# Reading the interface between a minibinder and dihydrofolate reductase

The target is dihydrofolate reductase from Alphaproteobacteria, and the starting design is a 68-residue helical minibinder.

Target sequence: MQLSGILAVSENHIIGSDNDLPWRLSNDLKWFKKNTLNKPMIMGRKTFQSLPGLLPNRTHIVLTRDESYAPDNVLTAHSAEQATEFAKQDAEQNNQNEIMIIGGGEMYRLFEPLITRFYLTQVHAVIDGDTEFAPLDEHHWQETFRTFNKASDKDQFDHTFCIYERKNEN

Starting design: MAKMSKDVEALVERLVEEFPIMLELVPDDVVSDDEALKEYIREYLERNGIDPDRLSEFFRLVKERMAQ

Modelled complex:
């Protein structure tokens, strides 16, 4: 069972802002769909609230400390262990081998010890924002995929899709 | 009352601009099936507090933008 993070990050390491998405990249949304479809998604409450609705064909697992939080058609978890267990059961039931951590910043930090793959979109811009994602350490992560994309009329910025795999310690 | 109505119209206009972009997150078989898309729009409108009676109007505006 693979735990993967997926995110977009600016040149100055910004992944979000408290008011709005820091950018609009249609191509990045297509990439997100491609890599999450039919897989369980673990997210924080703020990330869940930012979605346009439930994303079809992807189980939503929301990790929160609020014991009363129970939206319809969502699995609510109250610990990283519980969220991971819900995701493993969902993935096995659907013959999937990958669990997606989709944000926000606290979720990436919390699950980082368990994450072995990052789908990382490098947004080629310097952006004002308040939520950061530290660069992946080259000693522990190997880039296995890279594709540059020039911005279309539906993308604000040029961007590069990258995949990083955690290096084996042995 | 008129102020609230203008606030709702501004929200609907913003949602019409944003929703086609957000559809990139949605599978093609939902987006390309008019009835499935209408059902997803109903969920989107409810999430944003918009009267479901506006579904047909919203659907038409979205389809117009997608036809670009």
């Amino acid at each position: 069972m693979q735990l993967s993070g997926i995110l977009a990050v600016s040149e100055n390491h910004i992944i979000g802002s408290d008011n709005d998405l820091p950018w609009r990249l249609s191509n990045d949304l297509k990439w997100f769909k491609k890599n999450t479809l039919n897989k369980p998604m673990i997210m924080g409450r703020k990330t869940f609230q930012s979605l346009p609705g439930l994303l079809p064909n992807r189980t939503h697992i929301v990790l929160t400390r609020d014991e009363s939080y129970a939206p319809d058609n969502v699995l609510t978890a109250h610990s990283a262990e519980q969220a991971t267990e819900f995701a493993k059961q969902d993935a096995e039931q659907n013959n999937q081998n990958e669990i997606m951590i989709i944000g926000g910043g606290e979720m990436y930090r919390l699950f980082e010890p368990l994450i072995t793959r990052f789908y990382l979109t490098q947004v080629h811009a310097v952006i004002d924002g308040d939520t950061e994602f530290a660069p992946l350490d080259e000693h522990h992560w190997q880039e296995t995929f890279r594709t540059f994309n020039k911005a279309s009329d539906k993308d604000q910025f040029d961007h590069t899709f990258c995949i990083y795999e955690r290096k084996n310690e042995n | 009352m008129a102020k609230m109505s203008k606030d709702v119209e501004a929200l609907v206009e913003r949602l019409v601009e944003e929703f086609p972009i957000m559809l990139e997150l949605v599978p093609d078989d939902v987006v390309s099936d008019d009835e499935a898309l209408k059902e997803y729009i109903r969920e989107y409108l409810e999430r944003n507090g918009i009267d479901p009676d506006r579904l047909s109007e919203f659907f038409r505006l979205v389809k117009e933008r997608m036809a670009q």

All structures and effects described here come from computed models of the interface, and none is measured.

The binder's helix 1 lies against the target stretch from Arg24 to Lys33, with binder Leu25 among the target's Leu29, Phe32, Pro52 and Leu55. The following loop meets target Pro56, and Asp28 in helix 2 forms a salt bridge with target Lys33. From helix 3, Tyr40, Glu43 and Arg47 hydrogen-bond to the target backbone at Phe48, Leu51 and Leu54.

Each candidate is compared with the baseline, the best design so far, and its mutations are kept only if it does better. Residues belong to the binder unless marked as the target's.

## Helix 1 and its surroundings

Is Leu25Met/Arg47Leu likely to hurt the interaction with the target?

Prediction: Yes, it likely does. In helix 1, Met25 keeps all of leucine's contacts. In helix 3, Leu47 cannot make arginine's hydrogen bonds to the backbone of target Phe48 and Leu51, and only grazes target Gly53. Those bonds are the likelier cost, although the mutations come together.

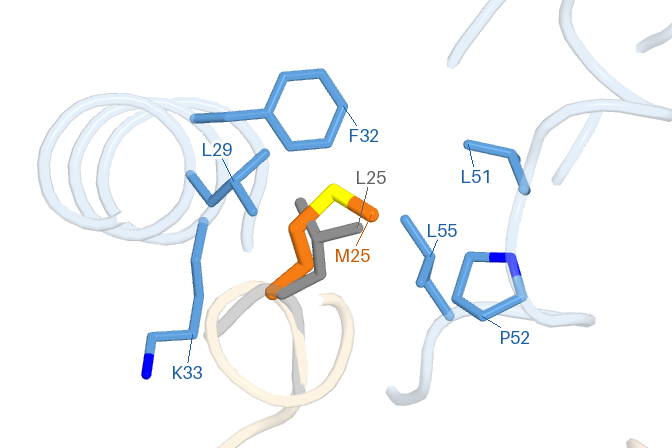
Leu25Met beside target Leu29, Phe32, Pro52 and Leu55, with the old side chain gray, the new one orange and target residues blue. Only one of the repeated predictions is pictured each time, with dashes for its possible hydrogen bonds; the text counts only contacts that most of the models share.

Does Met22Pro improve complementarity with the target?

Prediction: No, binding worsens sharply. Position 22 still touches target Pro52, but Val26 leaves target Pro56 and Tyr40 loses its hydrogen bond to target Leu54. Proline lacks a backbone NH and may distort helix 1, shifting contacts farther away.

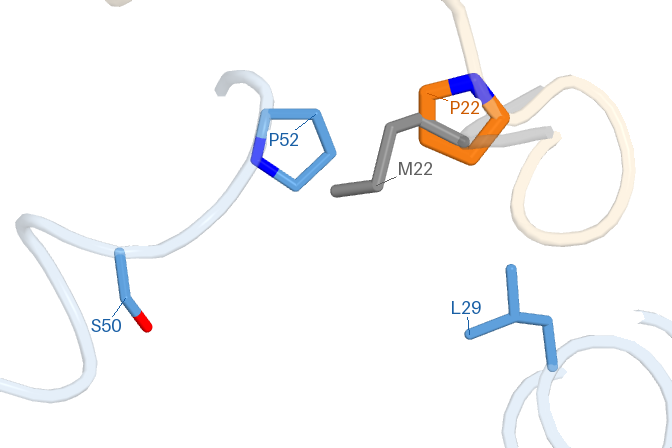
Met22Pro near target Leu29, Ser50 and Pro52.

Is Ile21Asn/Val26Ile an upgrade?

Prediction: No, a downgrade. Ile21 in helix 1 rests against target Arg24, whereas the polar Asn21 only brushes target Arg24 and Leu29. In the loop, Ile26 keeps valine's contacts. Val30 gains contact with target Pro56 while Tyr40 loses it. Looser packing at 21 is a plausible cause, but neither mutation is isolated.

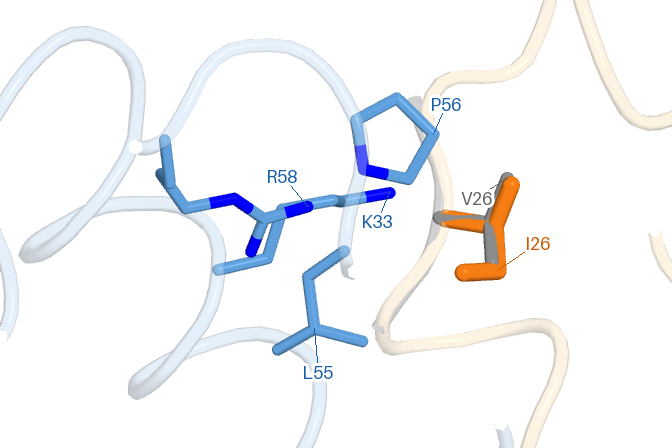
Val26Ile with target Lys33, Leu55, Pro56 and Arg58.

Is Glu18Lys tolerated without loss of affinity?

Prediction: No, much affinity is lost. Glu18 in helix 1 has no steady contact here, and Lys18 gains a salt bridge with target Asp20. However, Glu43 loses its bond to target Leu54, and Arg47 leaves target Gly53. The charge reversal may nudge the binder out of position, though these contacts do not clearly explain so large a drop.

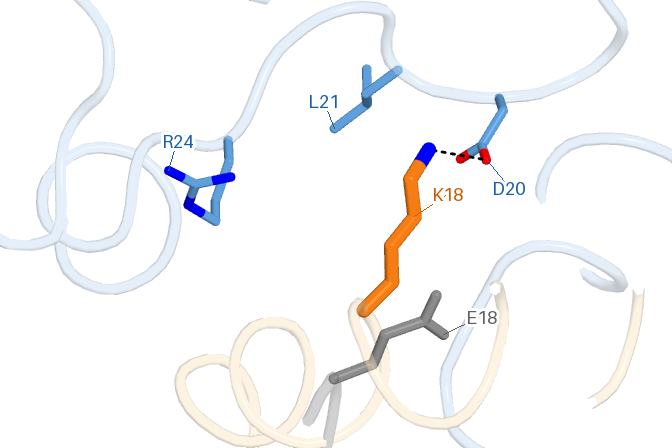
Glu18Lys near target Asp20, Leu21 and Arg24.

Would Val26Ala weaken the interaction?

Prediction: Yes, it probably would. Alanine keeps the backbone hydrogen bond to target Lys33 but no longer reaches target Pro56. Tyr40 also loses target Pro56 and its bond to target Leu54. Glu18 and Met22 gain contacts along the target loop, apparently too little to replace the packing around valine.

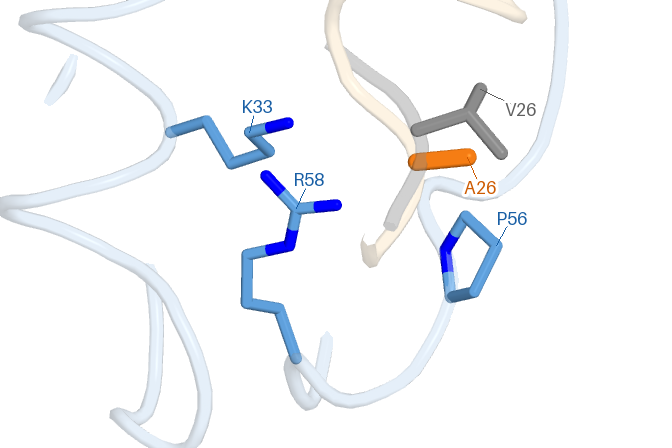
Val26Ala with target Lys33, Pro56 and Arg58.

Does Glu24Pro/Val30Ala give a better fit to the target?

Prediction: No, binding is far worse, and the model finds no reliable placement for the binder. In the baseline, Glu24 hydrogen-bonds to target Ser26 and Lys33 and lies against target Leu29 and Lys30, while Val30 in helix 2 only skims target Pro56. Proline disturbing helix 1 is the main suspect, though Ala30 may contribute.

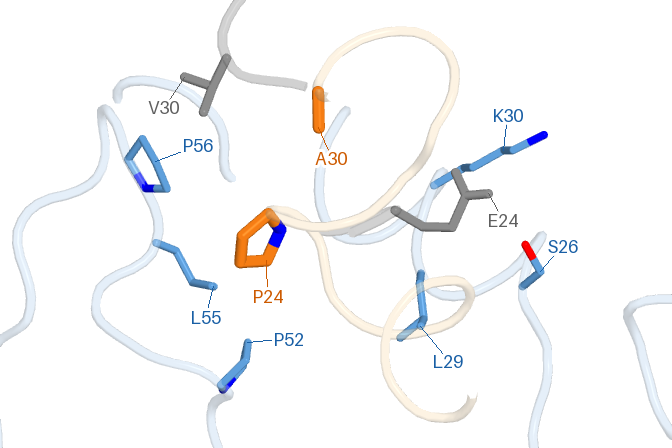
Glu24Pro/Val30Ala laid onto the baseline pose, near target Ser26, Leu29, Lys30 and Pro56.

## Helix 3 and the target loop

Does Met22Tyr/Arg47Thr count as an upgrade?

Prediction: No, it is a downgrade. Tyr22 touches target Pro52 as methionine does. Thr47 makes no steady contact, so the bonds to target Phe48 and Leu51 disappear, along with the one from Glu43 to target Leu54. Threonine is probably too short, although Tyr22 cannot be cleared of blame.

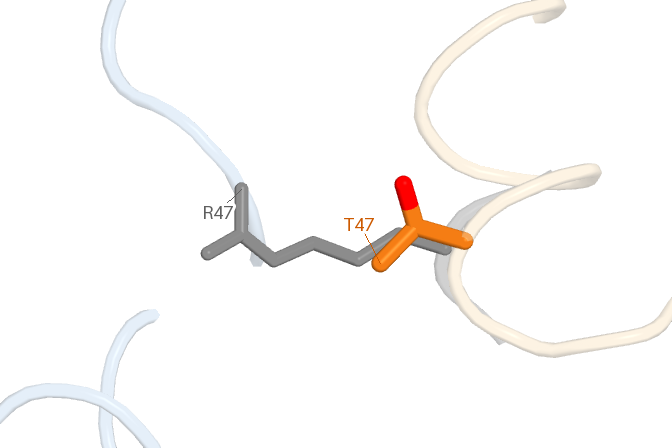
Arg47Thr with the old binder laid onto the new pose, and no target residue close enough to draw.

Can the binder take Glu24Gly/Glu43Trp without losing affinity?

Prediction: No, affinity falls. Gly24 keeps only the backbone bond to target Lys33, giving up the side-chain contacts with target Ser26, Leu29 and Lys30. Trp43 leans on target Pro52 and Gly53 but loses the bond to target Leu54. Each mutation removes a hydrogen bond, so either could be responsible.

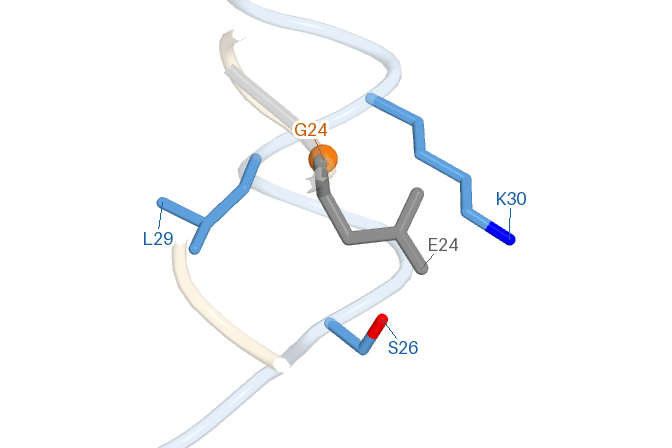
Glu24Gly beside target Ser26, Leu29 and Lys30.

Is Leu25Glu/Arg47Trp likely to harm binding?

Prediction: Yes, severely, leaving no trustworthy pose. Glu25 would put a charge among the target's nonpolar Leu29, Phe32, Pro52 and Leu55. Trp47 would replace the flexible group that bonds to target Phe48 and Leu51 with a bulky ring. Both are plausible causes.

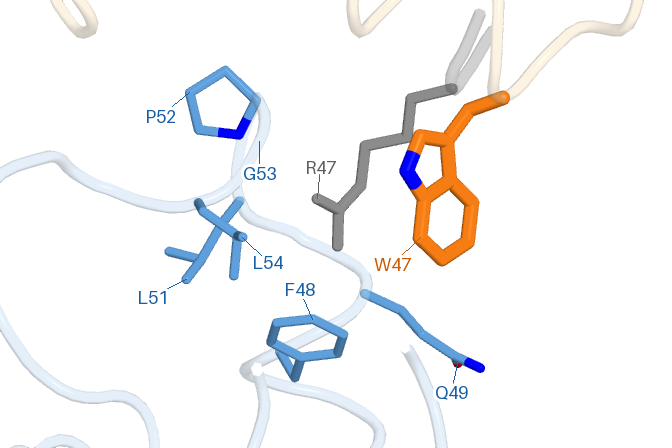
Arg47Trp laid onto the baseline pose, near target Phe48, Leu51, Pro52 and Gly53.

Does Arg47Gln improve complementarity at the interface?

Prediction: No, binding worsens greatly. Gln47 settles against target Leu54 and makes neither of arginine's backbone bonds. Glu43 loses its bond to target Leu54, and Tyr44 leaves target Pro52. This lone mutation suggests that polarity is not enough, and that arginine's reach and hydrogen-bond donors help seat helix 3.

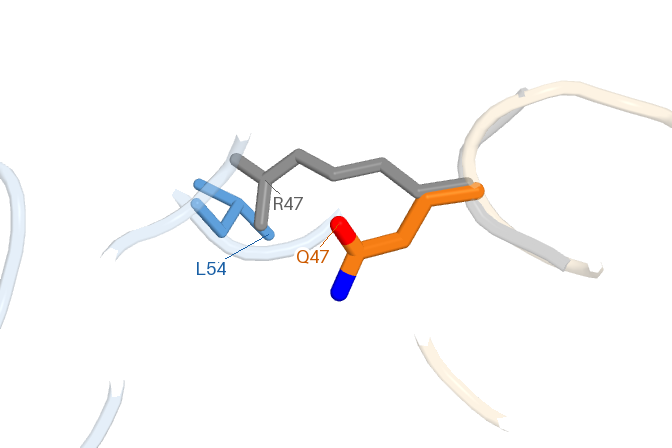
Arg47Gln near target Leu54, with the old binder laid onto the new pose.

Is Arg47Met an upgrade?

Prediction: No, a large downgrade. Methionine touches target Gly53 and Leu54 but cannot donate hydrogen bonds to the backbone carbonyls of target Phe48 and Leu51. The bond from Glu43 to target Leu54 goes too. Length alone seems no better a substitute for arginine.

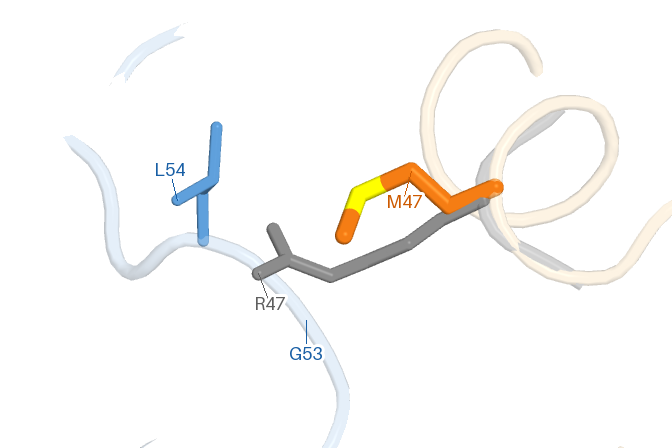
Arg47Met near target Gly53 and Leu54, with the old binder laid onto the new pose.

Is Glu43Pro/Tyr44Met tolerated with affinity intact?

Prediction: No, affinity drops steeply. Pro43 touches target Gly53 but loses the bond to target Leu54, and Met44 hardly reaches target Pro52, where tyrosine rests. Tyr40 also loses its bond to target Leu54, and the salt bridge from Asp28 to target Lys33 breaks. Proline may bend helix 3, but the loss of the aromatic ring could matter too.

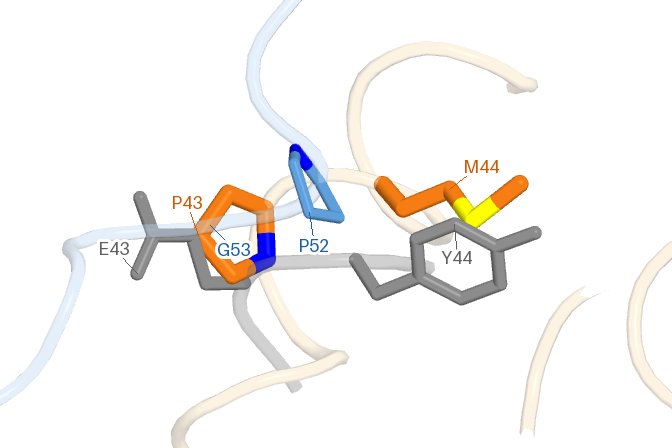
Glu43Pro/Tyr44Met near target Pro52 and Gly53, with the old binder laid onto the new pose.

## The edges and center of the interface

Is Ile21Tyr likely to hurt the interaction?

Prediction: No, it should help. Isoleucine touches only target Arg24. Tyrosine spreads across the target's Arg24, Leu25, Ser26 and Leu29 and hydrogen-bonds to the backbone of target Leu25. A broad ring with a polar tip appears to suit this patch. Elsewhere, Val30 gains target Pro56 and Arg47 gains packing against target Phe48. The Ile21Tyr design becomes the baseline.

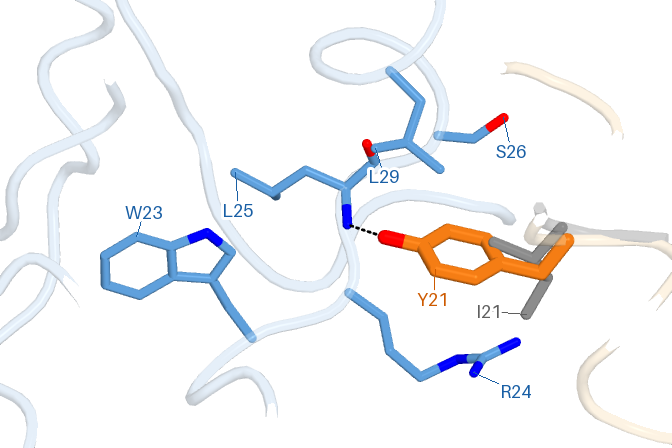
Ile21Tyr with target Trp23, Arg24, Leu25, Ser26 and Leu29.

Does Arg47Ser improve the fit?

Prediction: No, binding worsens. Serine makes no steady contact, losing arginine's bonds to target Phe48 and Leu51 and its packing against target Phe48 and Gly53. Tyr40 also slips off target Pro52 and Gly53, and Val30 off target Pro56. Even with Tyr21 present, helix 3 seems to need arginine.

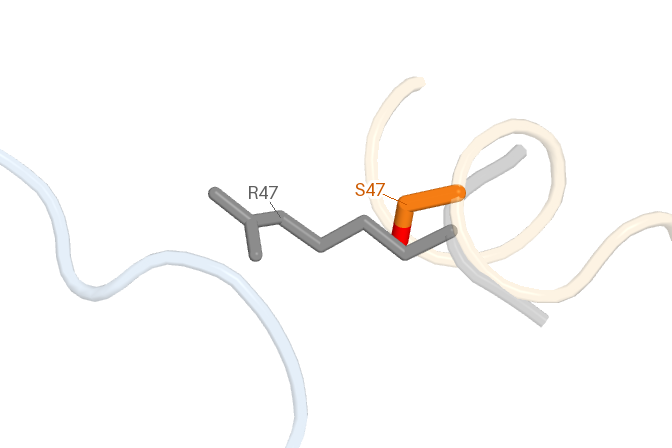
Arg47Ser with the old binder laid onto the new pose, and no target residue near enough to draw.

Is Glu24Asn/Glu43Gln an upgrade?

Prediction: Yes, an upgrade. Asn24 keeps the bonds to target Ser26 and Lys33 and the contacts with target Leu29 and Lys30, and lies more closely against target Ser26. Gln43 keeps the bond to target Leu54 but leaves target Gly53. Neutral amides may provide these bonds at a lower cost of shedding water than charged glutamates, though neither mutation can be credited alone. Both join Tyr21 in the baseline.

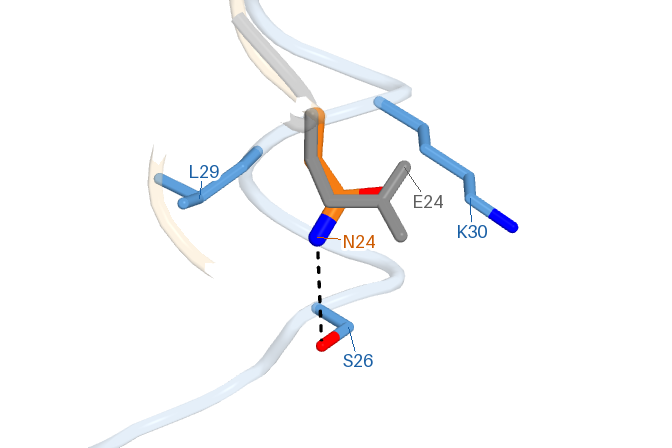
Glu24Asn beside target Ser26, Leu29 and Lys30.

Is Pro27Ala/Gln43Arg tolerated without loss of affinity?

Prediction: No, the loss is large, and no dependable pose emerges. In the baseline, Pro27 in the loop sits against target Pro56, and Gln43 bonds to target Leu54. Alanine may loosen the loop, while a second arginine near Arg47 may crowd or repel it. Without a pose, both ideas remain speculative.

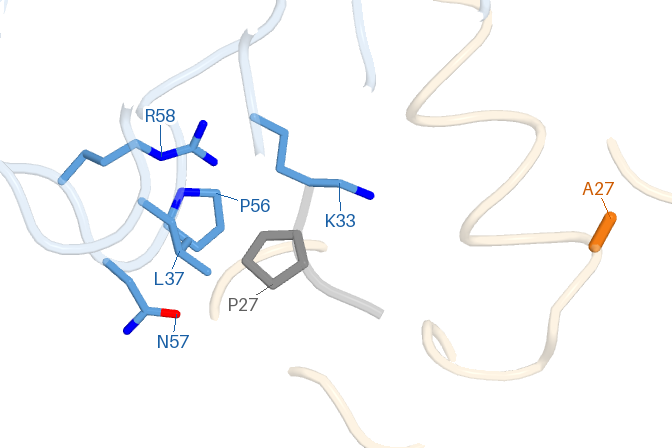
Pro27Ala laid onto the baseline pose, near target Lys33, Leu37, Pro56 and Arg58.

Would Leu25Met on its own hurt the interaction?

Prediction: No, the interaction probably stays the same, so the baseline keeps leucine. Methionine lies among the same target residues, Leu29, Phe32, Pro52 and Leu55, and keeps the backbone bond to target Arg58. This points to Arg47Leu as the problem in the first candidate, although the baseline has changed since then.

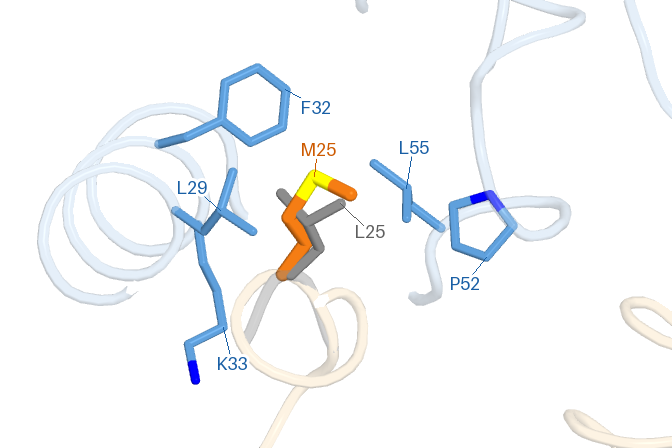
Leu25Met with target Leu29, Phe32, Lys33, Pro52 and Leu55.

## The whole interface

The best design carries Ile21Tyr/Glu24Asn/Glu43Gln. It is predicted to bind far better than the starting design, with a confidently modelled interface.

Final design: MAKMSKDVEALVERLVEEFPYMLNLVPDDVVSDDEALKEYIRQYLERNGIDPDRLSEFFRLVKERMAQ

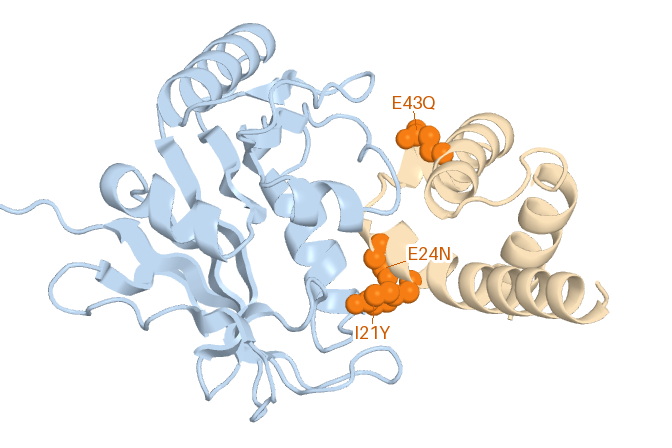
The final complex, with the target pale blue, the binder pale orange and the side chains changed from the start as orange spheres.

The predictions favor a nonpolar side chain, leucine or methionine, at binder position 25, nestled among target Leu29, Phe32, Pro52 and Leu55. Beside it, they favor tyrosine at 21 to cover the target stretch from Arg24 to Leu29, and more bulk than alanine at 26 to reach target Pro56.

On helix 3, they favor arginine at 47 for its bonds to the target backbone, and every candidate that replaces it fares worse. Asparagine at 24 and glutamine at 43 are favored as a pair, bonding to target Ser26 and Leu54. The best model also retains Met22, Tyr40 and Tyr44 around target Pro52, Pro27 against target Pro56, and Asp28 paired with target Lys33.

The predictions argue against proline within helices 1 and 3, and against lysine at 18, where glutamate pairs with target Arg24 in the final model. Less certainly, because the evidence comes from paired mutations, they also disfavor a charge at 25 and side chains that give up the hydrogen bonds at 24 and 43.